Researcher: The target is a MIP18 family-like domain-containing protein: MKSRCQGRLKAGGNIKKSKATREKLLKALKNVPDPELGISIVDLGLVYDVKINQQGQVEVLMTLTTMGCPLFDLIRDPVEATLMKIKGVKNVTVNLTFEPPWSVERMTEEAKVKLGFF

The starting minibinder is: SKEKMLKMIDIQMEKVEDYVDENIEKLKEEGGNEELYLRVISKLTIQKEIVIEKAEKEDDEEIKEKLIKLADKEEEHIDRVEDVYEELVEANN

Here is the predicted structure of the unmutated complex.
């Protein structure tokens, strides 16, 4: 049986060669898990905003599920490392905010299923 | 069906209790473990908030009341884990 036409994927592909965009930054952040919950910080609704300027300076605005979590560095460091791998990113600043407060409504339904029996 | 939902909530109450009991034993065996403590507290807290959201959207009063009871039970378990951890931290000082 002959295989159907399929795309070929290479490590890195063309994504590493194109300029970073907000969409590429968000896609990369989907791979960063919350250290307590093991679920993507994007799927948990922790990322409020991501911006990049023409100088390659990235700002990430994010929150935590509970105030006063002492493990923010465990999230910040992988976020910075992940985004610094993207071509065109020169530095990354991660800003923590609790305004607006996080709520469970920000989670994707898939994330809710993973964390509960529903 | 309503009967199936009520049974599933009962099963979840048992699962949460088992989860909490197992992790309380792990905390005691290790004399603490802040990473484990925070993981357990975070998971219980988020599960409680999900249950509360489902209760707020539920039209059937019996199911809604049982979901509220489940959330209350999860809050009780959060308190249990916090009390155990505080005692373990004090014992190590």
């Amino acid at each position: 049986m002959k295989s159907r036409c399929q795309g070929r994927l290479k490590a890195g592909g063309n994504i590493k060669k194109s300029k970073a965009t907000r969409e590429k930054l968000l896609k990369a952040l989907k791979n960063v898990p919350d250290p307590e919950l093991g679920i993507s910080i994007v799927d948990l609704g922790l990322v409020y905003d991501v911006k990049i300027n023409q100088q390659g300076q990235v700002e990430v605005l994010m929150t935590l599920t509970t105030m006063g979590c002492p493990l923010f560095d465990l999230i910040r460091d992988p976020v910075e490392a992940t985004l610094m791998k993207i071509k065109g990113v020169k530095n990354v600043t991660v800003n923590l905010t609790f305004e607006p407060p996080w709520s469970v409504e920000r989670m994707t339904e898939e994330a809710k299923v993973k964390l509960g029996f529903f | 069906s309503k009967e199936k939902m009520l049974k599933m909530i009962d099963i979840q109450m048992e699962k949460v209790e088992d989860y909490v009991d197992e992790n309380i034993e792990k905390l005691k065996e290790e004399g603490g473990n802040e990473e484990l403590y925070l993981r357990v507290i975070s998971k219980l807290t988020i599960q409680k908030e999900i249950v509360i959201e489902k209760a707020e959207k539920e039209d059937d009063e019996e199911i809604k009341e049982k979901l509220i009871k489940l959330a209350d039970k999860e809050e009780e378990h959060i308190d249990r884990v916090e009390d155990v951890y505080e005692e373990l931290v004090e014992a190590n000082n």

Modeller: All structures and binding effects here are model predictions, so experiments might show something different.

Researcher: Do the binder replacements Q12L, L38E and R39L together compromise recognition of the target?

Modeller: Yes, predicted recognition suffers, so the starting design remains the parent. In it, Q12 in helix 1 rests against target F117, while L38 and R39 in helix 2 meet target P70 and E36. The variant has no reliable pose, and any of the replacements could be responsible.

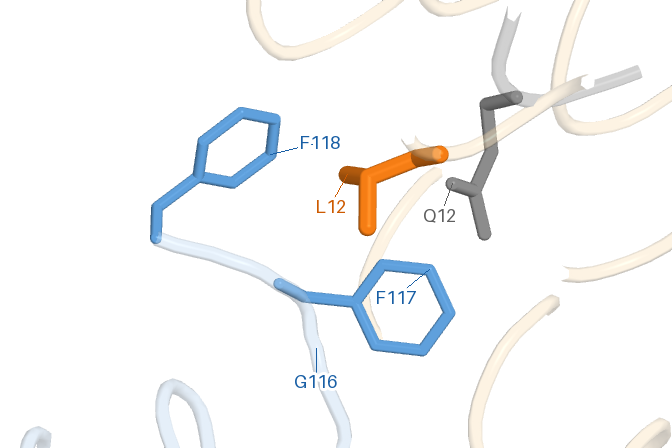
Q12L near target G116, F117 and F118, with the old side chain gray, the new one orange and target residues blue. Here and below, any dashes link polar atoms that lie close in one sampled model; the text follows the consensus of the predictions, so the two can differ.

Researcher: Does K54V make this binder stickier to the target?

Modeller: No, it is predicted to be less sticky and is dropped. K54 in helix 2 has no consistent target contact, and the variant cannot be placed with confidence, so contacts offer no explanation. Valine's poorer fit to helices might contribute.

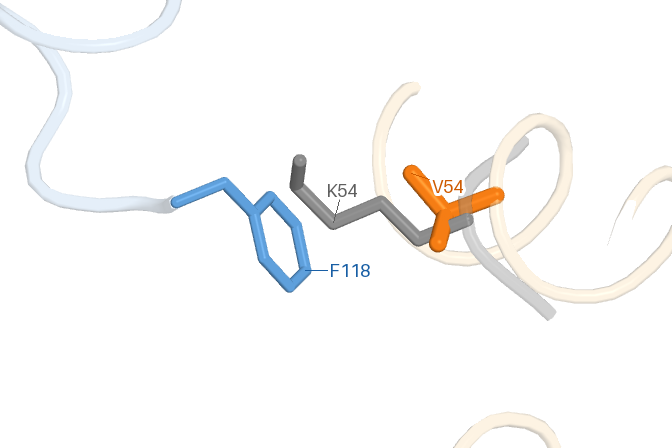
K54V beside target F118.

Researcher: Where does the K43E, V51N, E53R variant stand relative to the parent?

Modeller: Far behind in predicted binding, so the parent stays. In helix 2, K43 lies against target L37, V51 has no regular partner, and E53 forms a salt bridge with target K112, though near the like-charged E105. The variant's pose is uncertain. Arginine facing K112 could turn attraction into repulsion, but that replacement is not isolated.

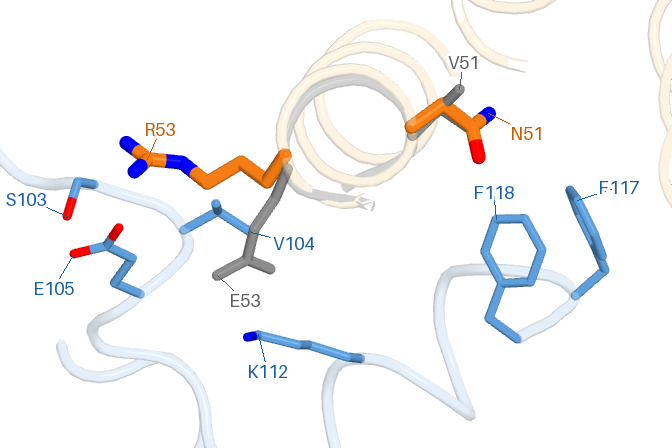
E53R and V51N laid onto the earlier design's pose, near target S103, V104, E105, K112, F117 and F118.

Researcher: If we introduce E35L, should we expect the binder to improve?

Modeller: Yes, improvement is expected, and this becomes the parent. The helix 2 glutamate has no lasting contact, whereas leucine just grazes target E36 and L74. Farther along, binder I50 gains target G116 and binder K54 gains F117. Removing a negative charge near the acidic E36 may help the helix settle.

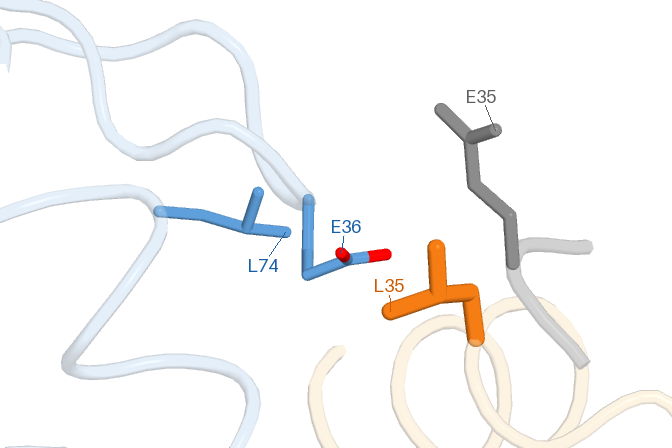
E35L with target E36 and L74.

Researcher: Do R39M and K43R compromise recognition?

Modeller: No, predicted recognition improves, and both are carried forward. Methionine at 39 gives up arginine's salt bridge with target E36 but lies against P35 and E36. One helical turn along, K43 touches target F118; arginine keeps that, reaches L37 and takes over the E36 bridge. Binder E34 and L35 also gain target P70, while I46 loses target W102. The pair seems to preserve charge pairing while adding nonpolar contact, so the credit is shared.

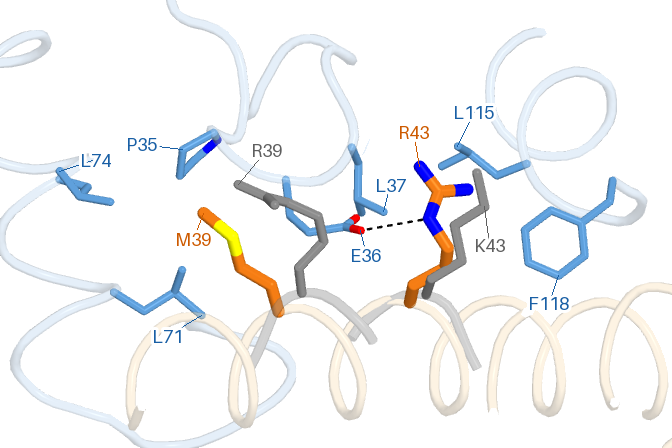
K43R and R39M among target P35, E36, L37, L71, L74, L115 and F118.

Researcher: Do Q12L, L38E and Q47F make this parent stickier?

Modeller: No, it is modelled as about equally sticky, and none is kept. Leucine at 12 retains target F117 but loses F118, including a backbone hydrogen bond. Glutamate at 38 keeps leucine's contacts with target G68, P70 and L71, adding a hydrogen bond to the L71 backbone. Phenylalanine at 47 stays on target F118 and trades a hydrogen bond to the L115 backbone for contact with G116. Gains and losses may cancel.

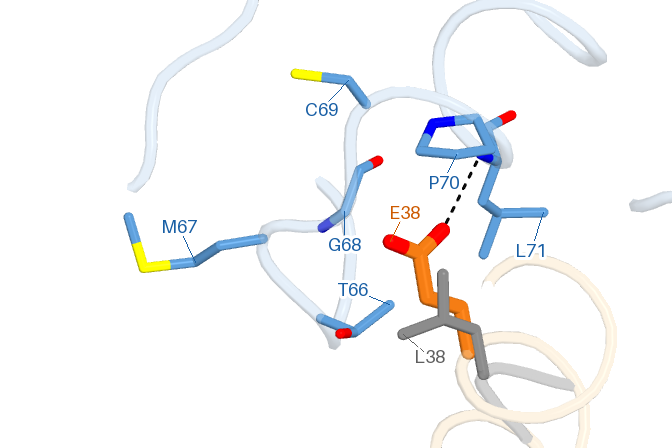
L38E by target T66, M67, G68, C69, P70 and L71.

Researcher: Where does a variant with only Q12L and Q47F stand?

Modeller: Level with the parent in predicted binding, and it is not adopted. Both glutamines' hydrogen bonds disappear again, while binder K15 and R43 find new ones to the backbone of target F117 and F118, perhaps compensating. Leaving out L38E makes no evident difference.

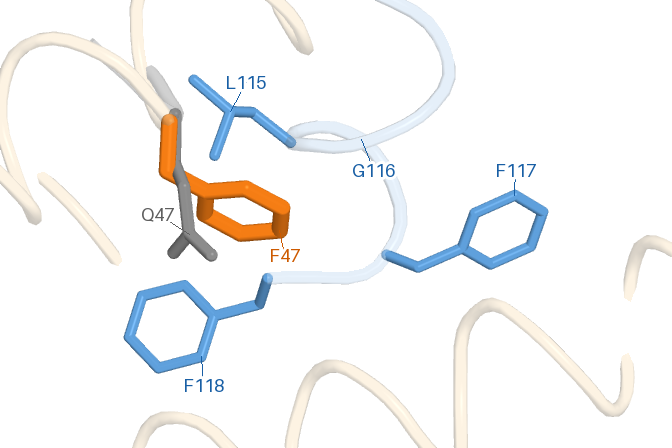
Q47F with target L115, G116, F117 and F118.

Researcher: Should we expect improvement from K15M, Y19L and I46L?

Modeller: No, expect a large decline; the parent stays. In helix 1, K15 and Y19 both lie against target F118, and K15 hydrogen bonds to its backbone. In helix 2, I46 nestles against target L37, T65 and M107. No dependable pose emerges for the variant. Losing polar and aromatic contact around F118 could matter, as could leucine's different branching, but these cannot be separated.

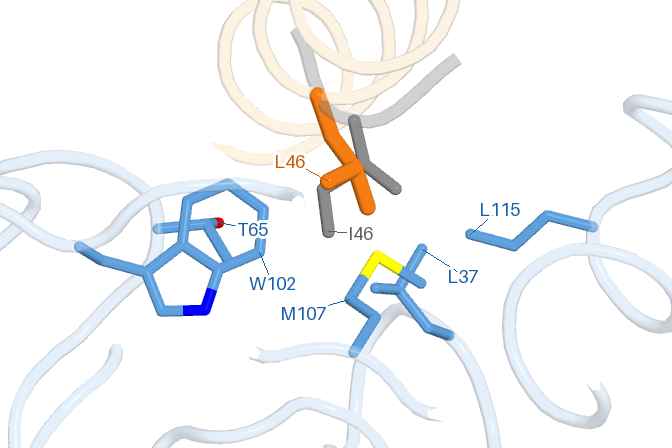
I46L amid target L37, T65, W102, M107 and L115.

Researcher: Do I50V and L70H compromise recognition?

Modeller: No, predicted recognition is essentially unaffected, and neither is retained. The shorter valine in helix 2 still meets target M107, K112 and L115, but no longer G116. Histidine in helix 3 loses leucine's contact with target F117, as do binder I9 and Q12, while binder I46 regains target W102. The rim around F117 apparently tolerates some loosening.

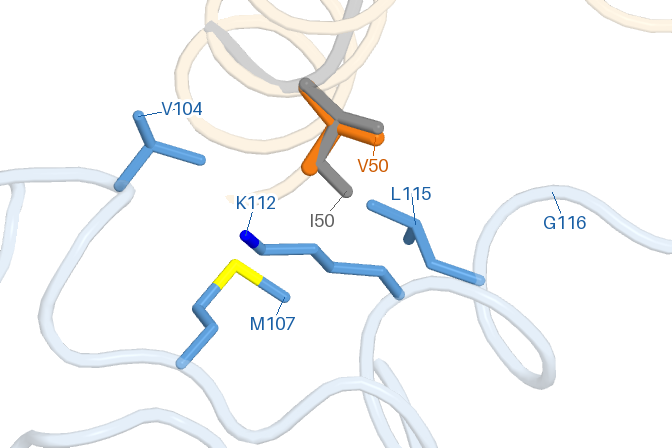
I50V near target V104, M107, K112, L115 and G116.

Researcher: Do E34L and S42D make the binder stickier?

Modeller: No, the prediction is less sticky, so both are discarded. Leucine at 34 loses glutamate's contact with target P70. Aspartate at 42 keeps serine's hydrogen bond to target T65 and touches M67, but brings a negative charge close to target E36. Binder L35 also slips off target P70 and L74. Either repulsion or the looser start of helix 2 could explain the decline.

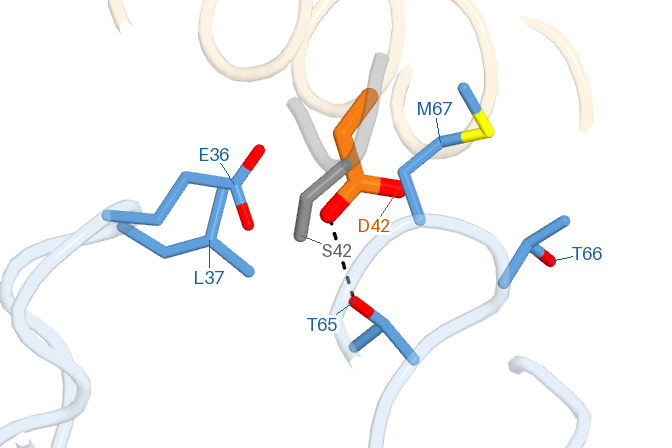
S42D alongside target E36, L37, T65, T66 and M67.

Researcher: Where does the I41M, I46V, E49A variant stand?

Modeller: Ahead in predicted binding, making it the new parent. All are in helix 2. Methionine at 41 only brushes target T66, where isoleucine makes fuller contact. Valine at 46 keeps target L37, T65 and M107 and adds W102. Alanine at 49 meets target W102 and V104 as glutamate does, without the charge. The backbone of binder S42 gains a hydrogen bond to target T66. Smaller side chains may let the helix sit closer to this largely nonpolar patch, though no single replacement can be credited.

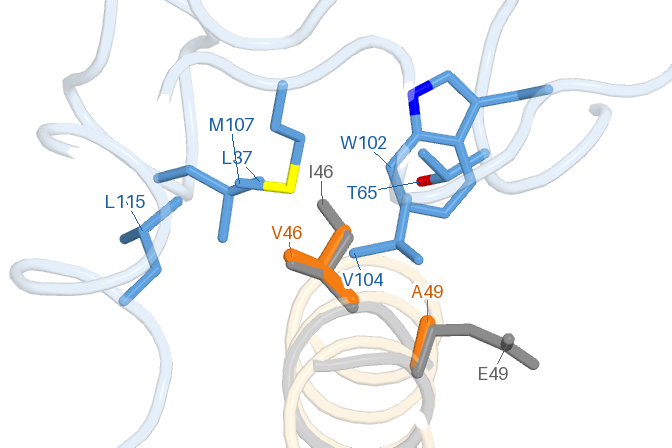
I46V and E49A facing target L37, T65, W102, V104, M107 and L115.

Researcher: If we introduce Q12L, Q47F and E74Y, should we expect improvement?

Modeller: No, a decline is expected, and the parent is kept. Phenylalanine at 47 spreads across target L115 through F118, where glutamine meets only F118. Tyrosine in helix 3, replacing a glutamate without a regular partner, touches target F118 and hydrogen bonds to the F117 backbone. However, binder positions 12 and 15 lose their hold on F118, hydrogen bonds included. The added rings may displace better contacts. E74Y is a suspect because the other replacements are neutral as a pair, but that comparison uses an earlier parent.

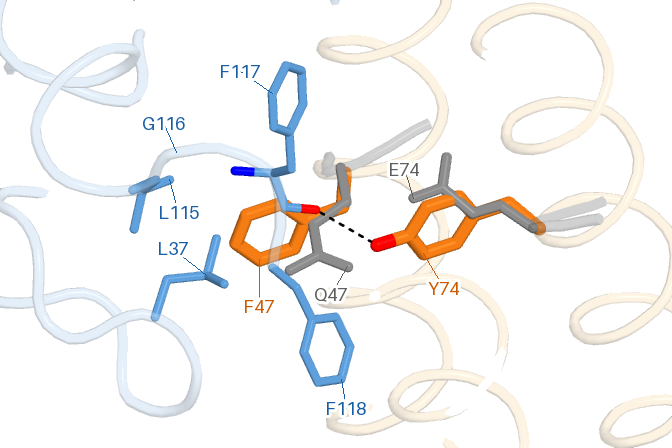
Q47F and E74Y near target L37, L115, G116, F117 and F118.

Researcher: Do M5I and L38E compromise recognition?

Modeller: No, recognition is modelled as about the same, and neither is carried forward. Position 5 in helix 1 has no consistent target contact with either residue. Glutamate at 38 keeps target G68, leaves P70 and L71, and hydrogen bonds to T66, while binder S42 loses its backbone bond to T66. This looks like an even exchange.

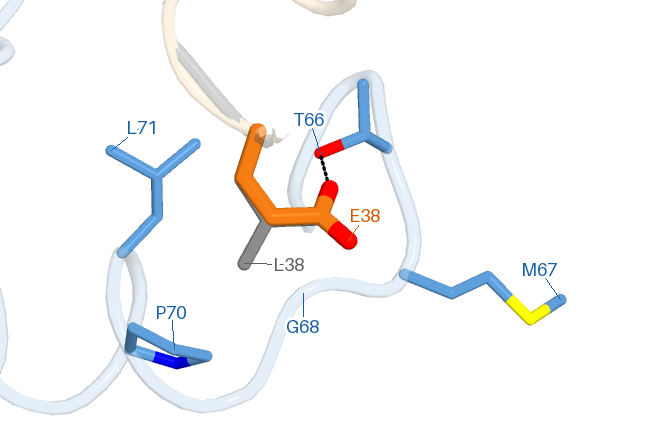
L38E near target T66, M67, G68, P70 and L71.

Researcher: Does L38E alone make the binder stickier?

Modeller: No, predicted stickiness is about equal, so leucine stays. Glutamate hydrogen bonds to target T66 and the G68 backbone, at the cost of leucine's P70 and L71 contacts and binder S42's bond to T66. This site seems to accept either nonpolar packing or polar bonding to the target loop.

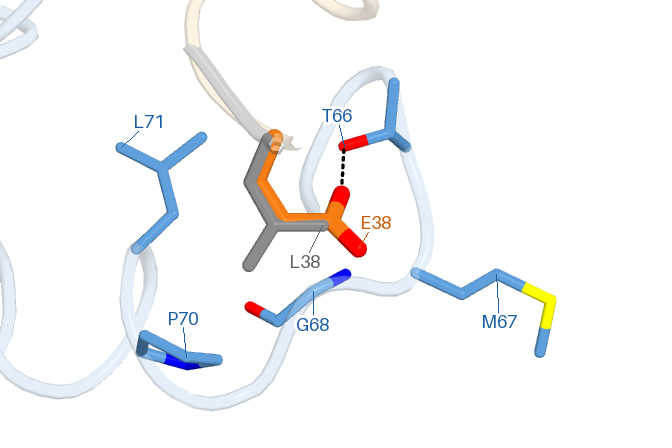
L38E on its own, with target T66, M67, G68, P70 and L71.

Researcher: Where does the K28R, L36K variant stand?

Modeller: Level in predicted binding, leaving the parent unchanged. Neither position 28 in helix 1 nor 36 in helix 2 engages the target consistently, before or after, so the added positive charge presumably finds no partner.

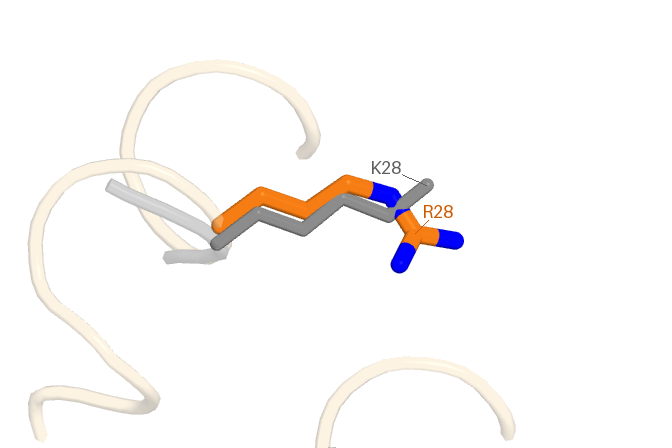
K28R, with no target residue close enough to draw.

Researcher: Should we expect improvement from M5I alone?

Modeller: No meaningful change is expected, and methionine stays. One nonpolar side chain replaces another, and neither has a steady hold on the target.

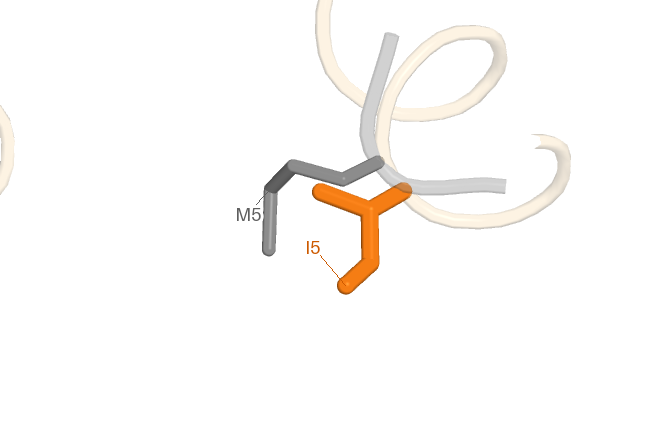
M5I, too far from the target for any of its residues to appear.

Researcher: Does E86D compromise recognition?

Modeller: No, predicted recognition is unaffected, and it is not kept. This helix 3 side chain becomes shorter with the same charge, and has no regular target contact in either form.

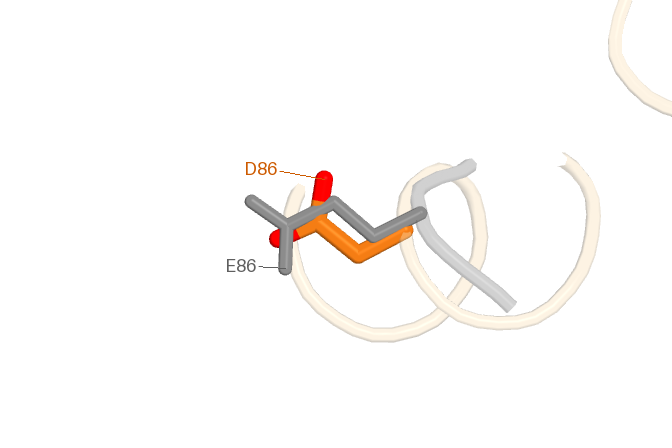
E86D, with no target residue within drawing range.

Researcher: Which design is best overall?

Modeller: The one carrying E35L, R39M, I41M, K43R, I46V and E49A, all in helix 2. Its modelled interface is confident, and its predicted binding is far better than the starting design's. Its sequence is: SKEKMLKMIDIQMEKVEDYVDENIEKLKEEGGNELLYLMVMSRLTVQKAIVIEKAEKEDDEEIKEKLIKLADKEEEHIDRVEDVYEELVEANN

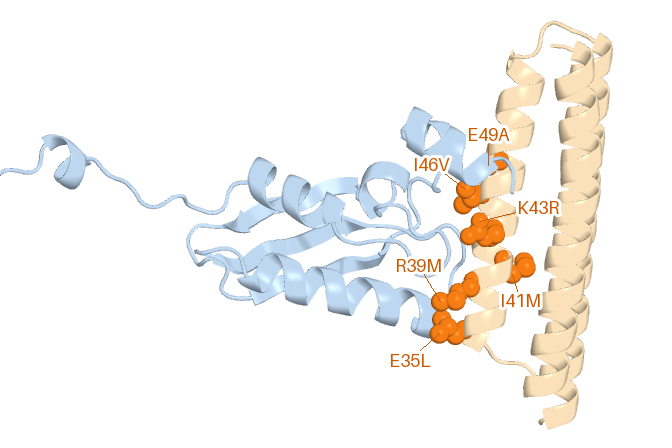
The whole final complex, with the target pale blue, the binder pale orange and side chains that differ from the start as orange spheres.

Researcher: What does this target want from a binder?

Modeller: The predictions favor helix 2 as the main binding surface. Near its start, they favor leucine at 35 against target P70, L71 and L74, with either leucine or glutamate at 38. Methionine at 39 and arginine at 43 suit the target's P35 to L37 loop as a pair, with arginine bridging to E36. Serine at 42 hydrogen bonds to target T65 and T66.

Farther along, they favor small nonpolar residues at 46 and 49 against target W102 and its neighbors, a preference seen together with methionine at 41. Isoleucine or valine at 50 covers target M107 and L115, and glutamate at 53 pairs with target K112. From helix 1, Q12, K15 and Y19 surround target F118 with a mix of hydrogen bonding and aromatic contact.

The predictions argue against valine at binder position 54. Less certainly, since these replacements come in groups, they discourage acidic residues at 42 or 43 near target E36, arginine at 53 facing target K112, and stripping polar partners from target F118 or crowding it with extra rings. The replacements away from the interface, at 5, 28, 36 and 86, bring no predicted gain.